# Nanobody design against a Terrabacteria response regulator

The target was a Terrabacteria-group response regulator, a protein with a CheY-like receiver domain and a winged-helix DNA-binding domain; the sequence may cover only one domain.

Target: MTKPMKYRDLVRLLKNAGFVFAREGKGDHEVWEHPELSRPVILTQTREISPAVTRIALKAIEQLSKNA

Starting nanobody, numbered sequentially along the chain: QVQLVESGGGSVQAGGSLRLSCAASGTTSIIDIVGWFRQAPGKEREGVAALVINNGRAYYADSVKGRFTVSLDNAKNTVYLQMNSLKPEDTALYYCAAVVPRGGGDDYPRETSYWGQGTQVTVSA

In silico complex, binder last:
Amino acid sequence: MTKPMKYRDLVRLLKNAGFVFAREGKGDHEVWEHPELSRPVILTQTREISPAVTRIALKAIEQLSKNA
Amino acid sequence: QVQLVESGGGSVQAGGSLRLSCAASGTTSIIDIVGWFRQAPGKEREGVAALVINNGRAYYADSVKGRFTVSLDNAKNTVYLQMNSLKPEDTALYYCAAVVPRGGGDDYPRETSYWGQGTQVTVSA
């Protein structure tokens, strides 16, 4: 079971993996894109990222290591 | 504040090469990532390449891998995109983005991106 993660910690992982903060989405959303992935990671602008969103983001990072 | 200026665009025949520049000025020491993006008419913007500044790792979209290379000249605060074996499908407005901390506390969202104005690349069949 994936625990929620702080925005700062998750963003640090995304940046280290090569994601770019590409734009703000509607409401409180941030769109993070990676050139090797077709689907972006979308975060809510909040101190803690929900377990569901955290899981999606971590799976995207894991996909990059499998593609290497 | 960070300002980005792209240059190096132009018109070339298919198979040709261009080198784009993304010159950064201002507080450039805080830039975490530089990304290259492109947008063709009638299409959504897409990421082309990304360079992680602190470790030098580069990533590329599948459509450009093997043809495009991103590099950094630290002395000039400039990131380059070398584009080889250009195809008509590469025709687009190319722009760079720099990801930086906006400031504030660790627990609140504080990332932002600065964008250049873009440079046009046109590849004729």
């Amino acid at each position: 079971m994936t625990k929620p993660m702080k925005y700062r910690d998750l963003v640090r992982l995304l940046k280290n993996a090569g994601f770019v903060f590409a734009r703000e989405g509607k409401g409180d959303h941030e769109v993070w894109e990676h050139p090797e992935l077709s689907r972006p990671v979308i975060l809510t602008q909040t101190r803690e990222i929900s377990p569901a969103v955290t899981r999606i983001a971590l799976k995207a990072i894991e996909q990059l290591s499998k593609n290497a | 504040q960070v300002q980005l200026v792209e240059s190096g665009g132009g018109s070339v025949q298919a198979g040709g090469s261009l080198r784009l520049s993304c010159a950064a000025s201002g507080t450039t020491s805080i830039i975490d990532i530089v990304g290259w993006f492109r947008q063709a008419p009638g299409k959504e913007r897409e990421g082309v390449a990304a360079l992680v500044i602190n470790n030098g790792r580069a990533y590329y979209a599948d459509s450009v891998k093997g043809r495009f290379t991103v590099s950094l000249d630290n002395a000039k605060n400039t990131v380059y995109l070398q584009m080889n074996s250009l195809k008509p499908e590469d025709t687009a407005l190319y722009y760079c983005a720099a990801v930086v901390p906006r400031g504030g506390g660790d627990d609140y969202p504080r990332e932002t991106s600065y964008w250049g104005q873009g440079t046009q690349v046109t590849v004729s069949a």

All structures and binding changes are computed predictions, not measurements.

## Trial 1

A50Y, Y59S and T112W were applied to the starting design. In CDR2, A50 had packed against target P35, and Y59 against target A17, G18, H34 and E36; T112 in CDR3 had grazed target F21. The variant was predicted to bind worse and was dropped. It could not be placed reliably, and no single replacement could be blamed.

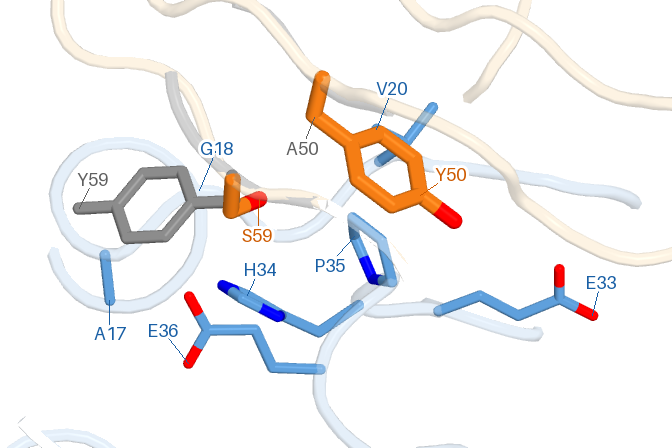
Y59S and A50Y overlaid on the earlier pose near target A17, G18 and H34 to E36, with old side chains gray, new ones orange and target residues blue. In every panel, a dashed line is a polar contact in that particular model; only those that persist from model to model count as bonds in the text.

## Trial 2

R110N replaced a CDR3 arginine that had only brushed target Y7. The modelled interface deteriorated sharply, so arginine stayed. No dependable pose emerged; the arginine's length or charge may have mattered more than its faint contact suggested.

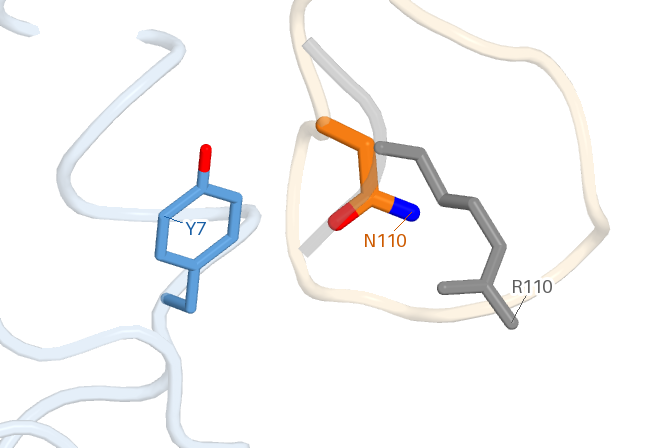
R110N overlaid on the earlier pose beside target Y7.

## Trial 3

T112Y enlarged the residue at the edge of target F21. Predicted binding was much worse, and the replacement was discarded. The pose was uncertain, but a bulky ring may fit poorly here, consistent with T112W in trial 1.

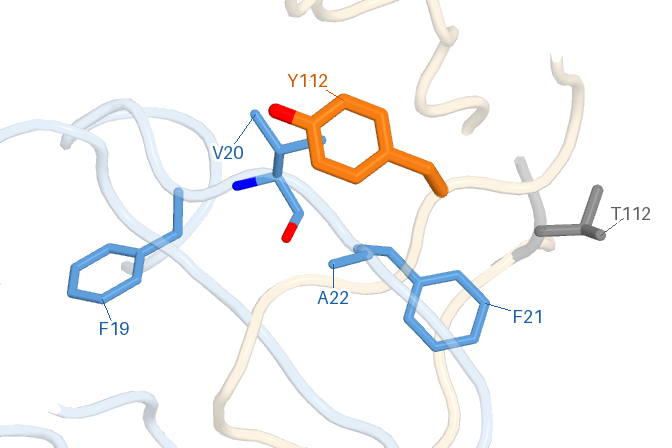
T112Y overlaid on the earlier pose beside target F19 to A22.

## Trial 4

S113A removed a CDR3 hydroxyl that had hydrogen-bonded to the backbone of target F21. The modelled interface deteriorated, and serine was retained. Although no reliable pose was available, alanine's inability to make that side-chain bond was a likely cause.

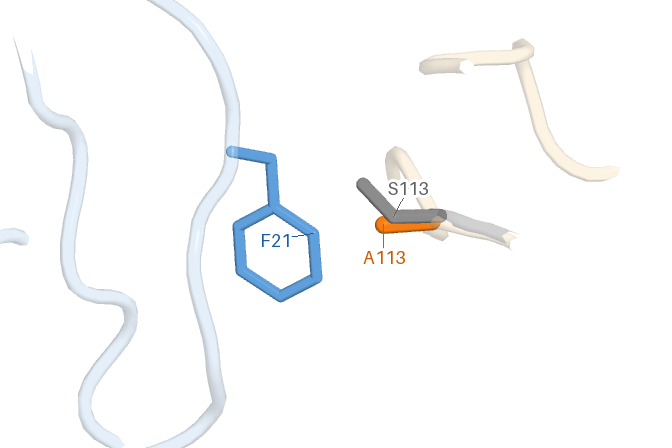
S113A beside target F21.

## Trial 5

I33P, Y59L and Y108I were combined. I33 in CDR1 had rested on target K15, Y59 had bridged two target segments, and Y108 in CDR3 had skimmed target R47. This set was predicted to bind far worse and was rejected. Without a trustworthy pose, backbone restriction by proline could not be separated from the loss of two rings.

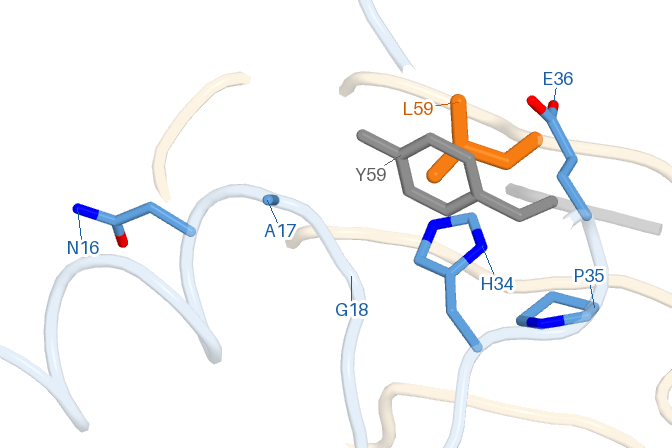
Y59L near target A17, G18, H34 and E36.

## Trial 6

Y59W enlarged the ring lying on target A17, G18, H34 and E36. It came with R102P and Y108P, at CDR3 positions with little or no target contact. The modelled interface deteriorated greatly, leaving the current lead unchanged. Placement was unresolved; the larger ring or the prolines could have been responsible.

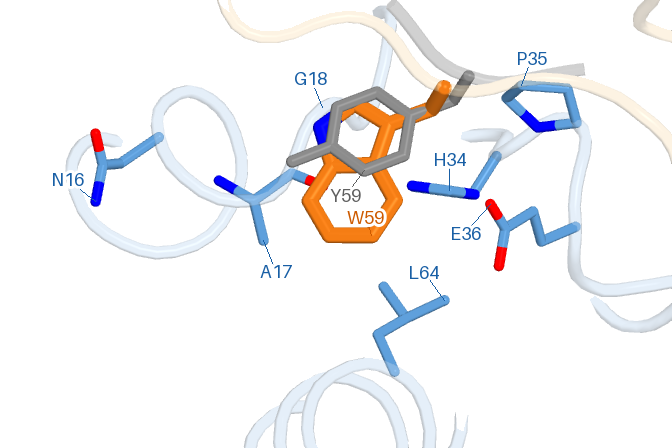
Y59W near target A17, G18, H34 and E36.

## Trial 7

Y59S was joined by D106Y and P109Y in CDR3, where D106 had grazed target R8 and P109 had packed against target Y7 and T46. Much worse binding was predicted, and none was kept. No convincing pose formed, though the added rings might have crowded the loop.

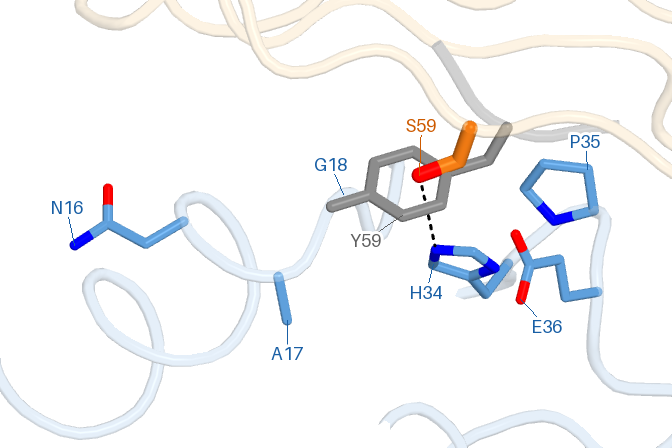
Y59S near target A17, G18, H34 and E36.

## Trial 8

Y59G alone removed the side chain spanning target A17, G18, H34 and E36. The variant was predicted to bind worse and was set aside. Its pose was uncertain, but this isolated replacement suggested that tyrosine supplied useful packing or steadied CDR2.

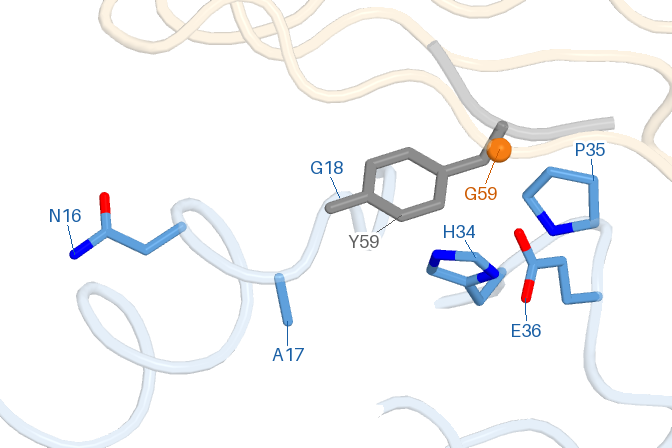
Y59G near target A17, G18, H34 and E36.

## Trial 9

I33V, P109G and E111G shortened three side chains. I33 had touched target K15, and P109 target Y7 and T46. E111 had packed against target V11, K15 and W32 and formed a salt bridge with that lysine. The modelled interface improved greatly, and this variant became the current lead.

V33 packed against target K15 and G18. Both glycines made backbone hydrogen bonds to target Y7, and G111 also bonded to target E30. Binder Y108 gained packing on target R47, while binder V99 lost target F21. A more flexible CDR3 may have settled closer, outweighing the lost salt bridge, but no replacement was tested alone.

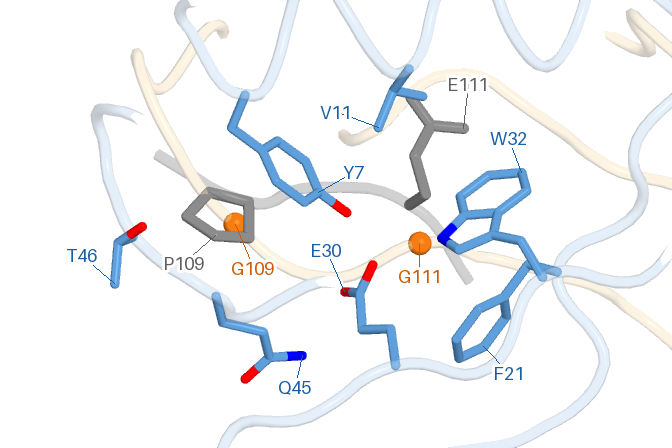
E111G and P109G near target Y7, V11, E30 and W32.

## Trial 10

N54G and R57M in CDR2 accompanied P101D in CDR3. The old residues had only brushed target N16, A68 and K15, respectively. The variant was predicted to bind better, and all three were carried forward.

G54 and M57 made no lasting contact, whereas D101 formed a salt bridge with target R12. Binder V100 gained a backbone hydrogen bond to target K15, and binder D107 lost its packing on target R47. Adding an acid opposite a basic helix was a plausible, though unisolated, explanation.

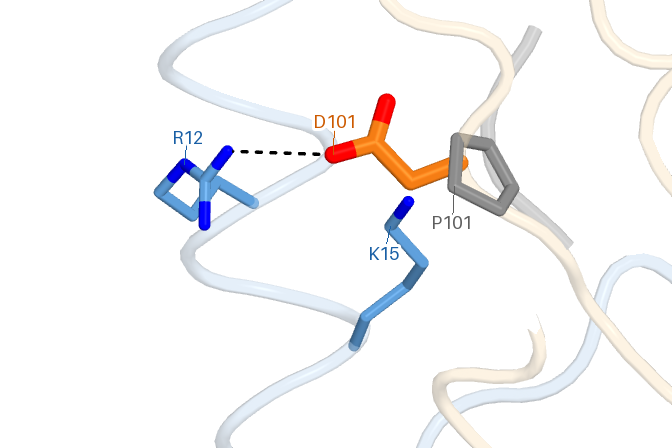
P101D near target R12 and K15.

## Trial 11

Y59I, G104R and R110S came next. Y59 retained its usual contacts, G104 in CDR3 lay at the fringe of target R8, and R110 now formed a salt bridge with target E24. Predicted binding fell steeply, and the current lead stood. No pose was reliable; lost packing, the lost bridge or repulsion from target R8 could each have contributed.

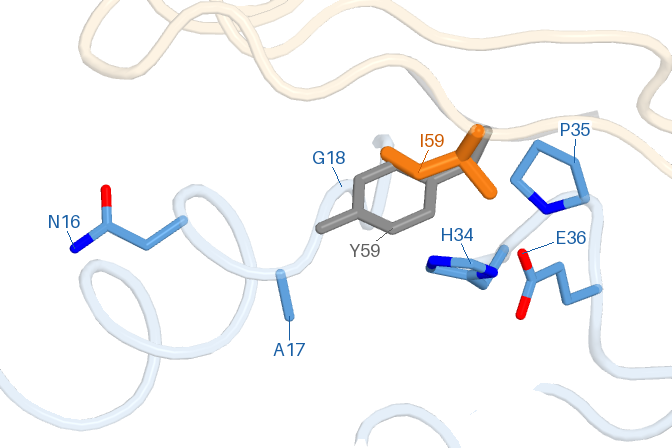
Y59I near target A17, G18, H34 and E36.

## Trial 12

S113T added a methyl group to the serine that packed against target F21 and hydrogen-bonded to its backbone. The modelled interface improved, giving a new current lead.

T113 kept both interactions. Binder V33 gained packing on target G18, and framework F37 and R45 gained packing and a salt bridge, respectively, with target E33. Binder R45 lost its bond to the target A22 backbone, and binder V99 lost target K15 and W32. Branching may have held the hydroxyl in place, consistent with the result for alanine.

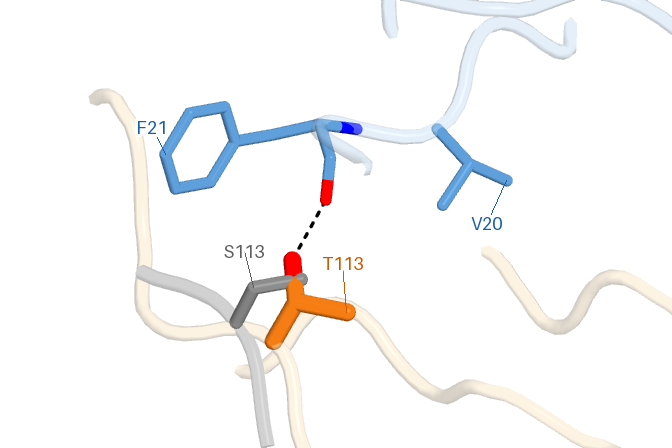
S113T beside target V20 and F21.

## Trial 13

Y59L was paired with D107K and Y108S. Y59 still covered its patch, D107 made a backbone hydrogen bond to target Q45, and Y108 packed against target Y7 and Q45. The combination was predicted to bind far worse and was abandoned. It lacked a credible pose, possibly owing to the lost rings or the charge reversal.

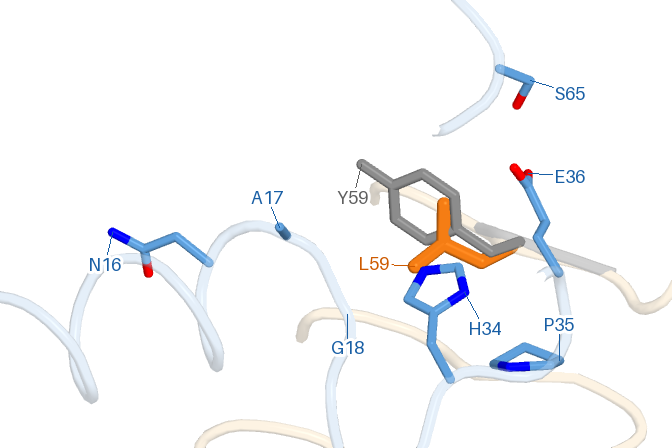
Y59L overlaid on the earlier pose near target A17, G18, H34 and E36.

## Trial 14

V33A, D101P and G109P altered residues that had, respectively, packed against target G18 and V20, paired with target R12, and made a backbone hydrogen bond to target K15. The modelled interface deteriorated markedly, so the current lead remained.

A33 and P101 made no stable contacts. P109 kept the bond and added packing on target R8 and V11, but binder V99, D107 and Y108 lost target V20, Q45 and Y7, respectively. Proline may have reshaped CDR3, compounding the lost packing and salt bridge.

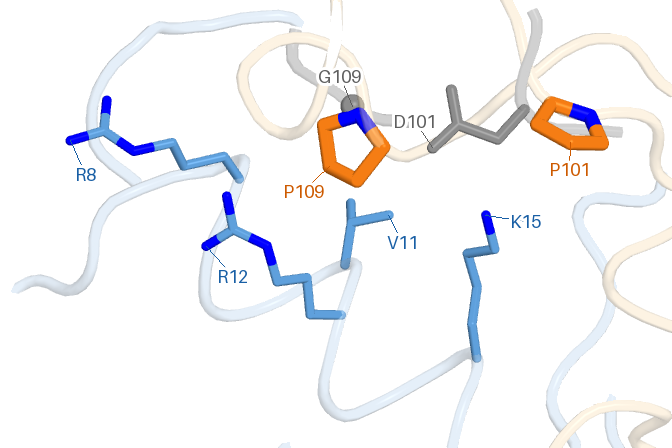
G109P and D101P near target R8, V11, R12 and K15.

## Trial 15

V52I, D107E and Y108R were combined. V52 in CDR2 had rested on target N16, D107 had bonded to target Q45, and Y108 had packed against target Y7 and Q45. Binding was predicted to be much worse, and the set was not retained.

I52 shifted to target A17 and G18, while binder Y59 lost A17. E107 had no steady partner, and R108 packed only on target T46. Binder R45 traded its bridge with target E33 for a bond to the target A22 backbone, and binder V99 and V100 regained target K15. These gains apparently could not offset the loosened CDR3 and disturbed tyrosine.

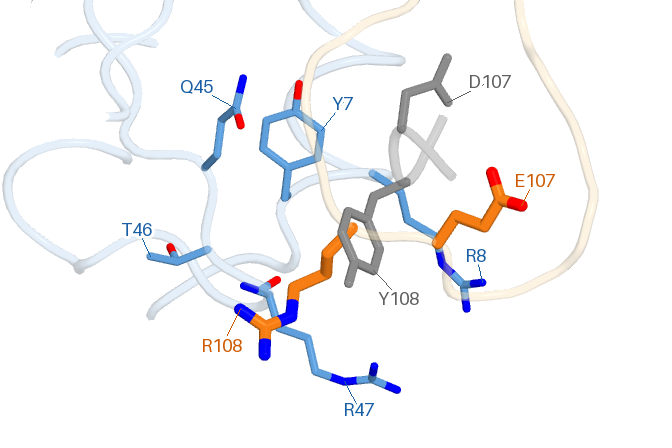
Y108R and D107E near target Y7, R8, Q45, T46 and R47.

## Trial 16

V33A, A50L and D101I changed the residues facing target G18 and V20, P35, and R12, respectively. The modelled interface deteriorated severely, and the variant was dropped. No firm pose emerged. As in trial 14, valine and aspartate were lost together, and leucine may also have crowded target P35.

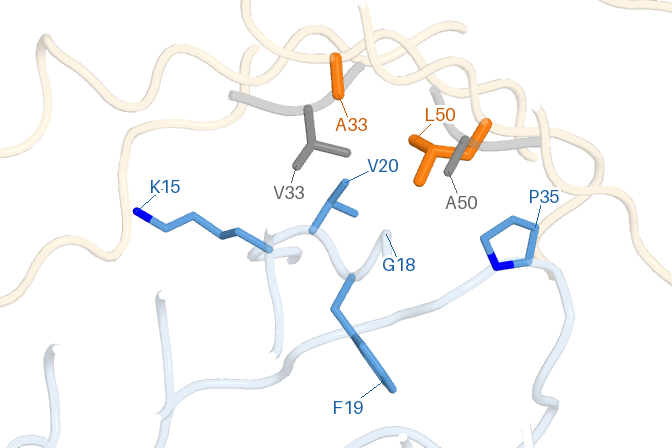
A50L and V33A near target G18, V20 and P35.

## Final design and target preferences

The best design came from trial 12 and carried I33V, N54G, R57M, P101D, P109G, E111G and S113T. It was predicted to bind far better than the start, with a confidently modelled interface.

Final sequence: QVQLVESGGGSVQAGGSLRLSCAASGTTSIIDVVGWFRQAPGKEREGVAALVIGNGMAYYADSVKGRFTVSLDNAKNTVYLQMNSLKPEDTALYYCAAVVDRGGGDDYGRGTTYWGQGTQVTVSA

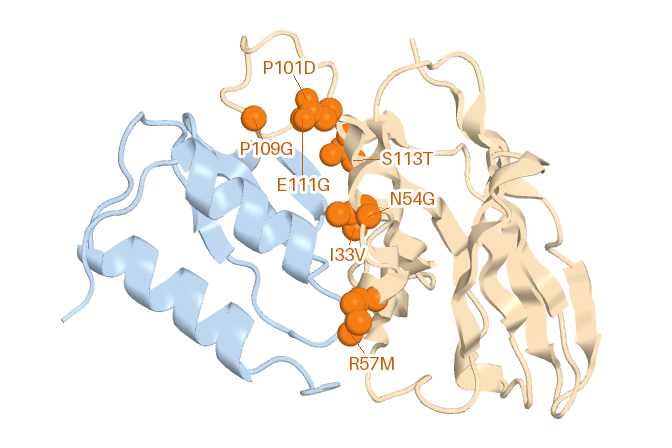
The final complex, with the target pale blue, the binder pale orange and side chains differing from the start as orange spheres.

The predictions favored complementary charges: binder D32 and D101 against the helix bearing target R12 and K15, and binder R110 against target E24 and E30. R110 also packed on target Y7, F21 and W32. Binder Y59 covered target A17, G18, H34 and E36, binder Y108 lay on target Y7 and Q45, and binder V33, F37, V99 and W115 supplied hydrophobic packing around target V20 and A22. The target F21 backbone suited a hydroxyl at binder position 113, preferably threonine, and glycines at binder positions 109 and 111 accompanied the largest gain.

The predictions argued against replacing binder Y59 or R110, removing the hydroxyl at 113, or placing a large ring at 112. Enlarging binder A50 and adding CDR3 prolines were also disfavored, though only in combination with other replacements.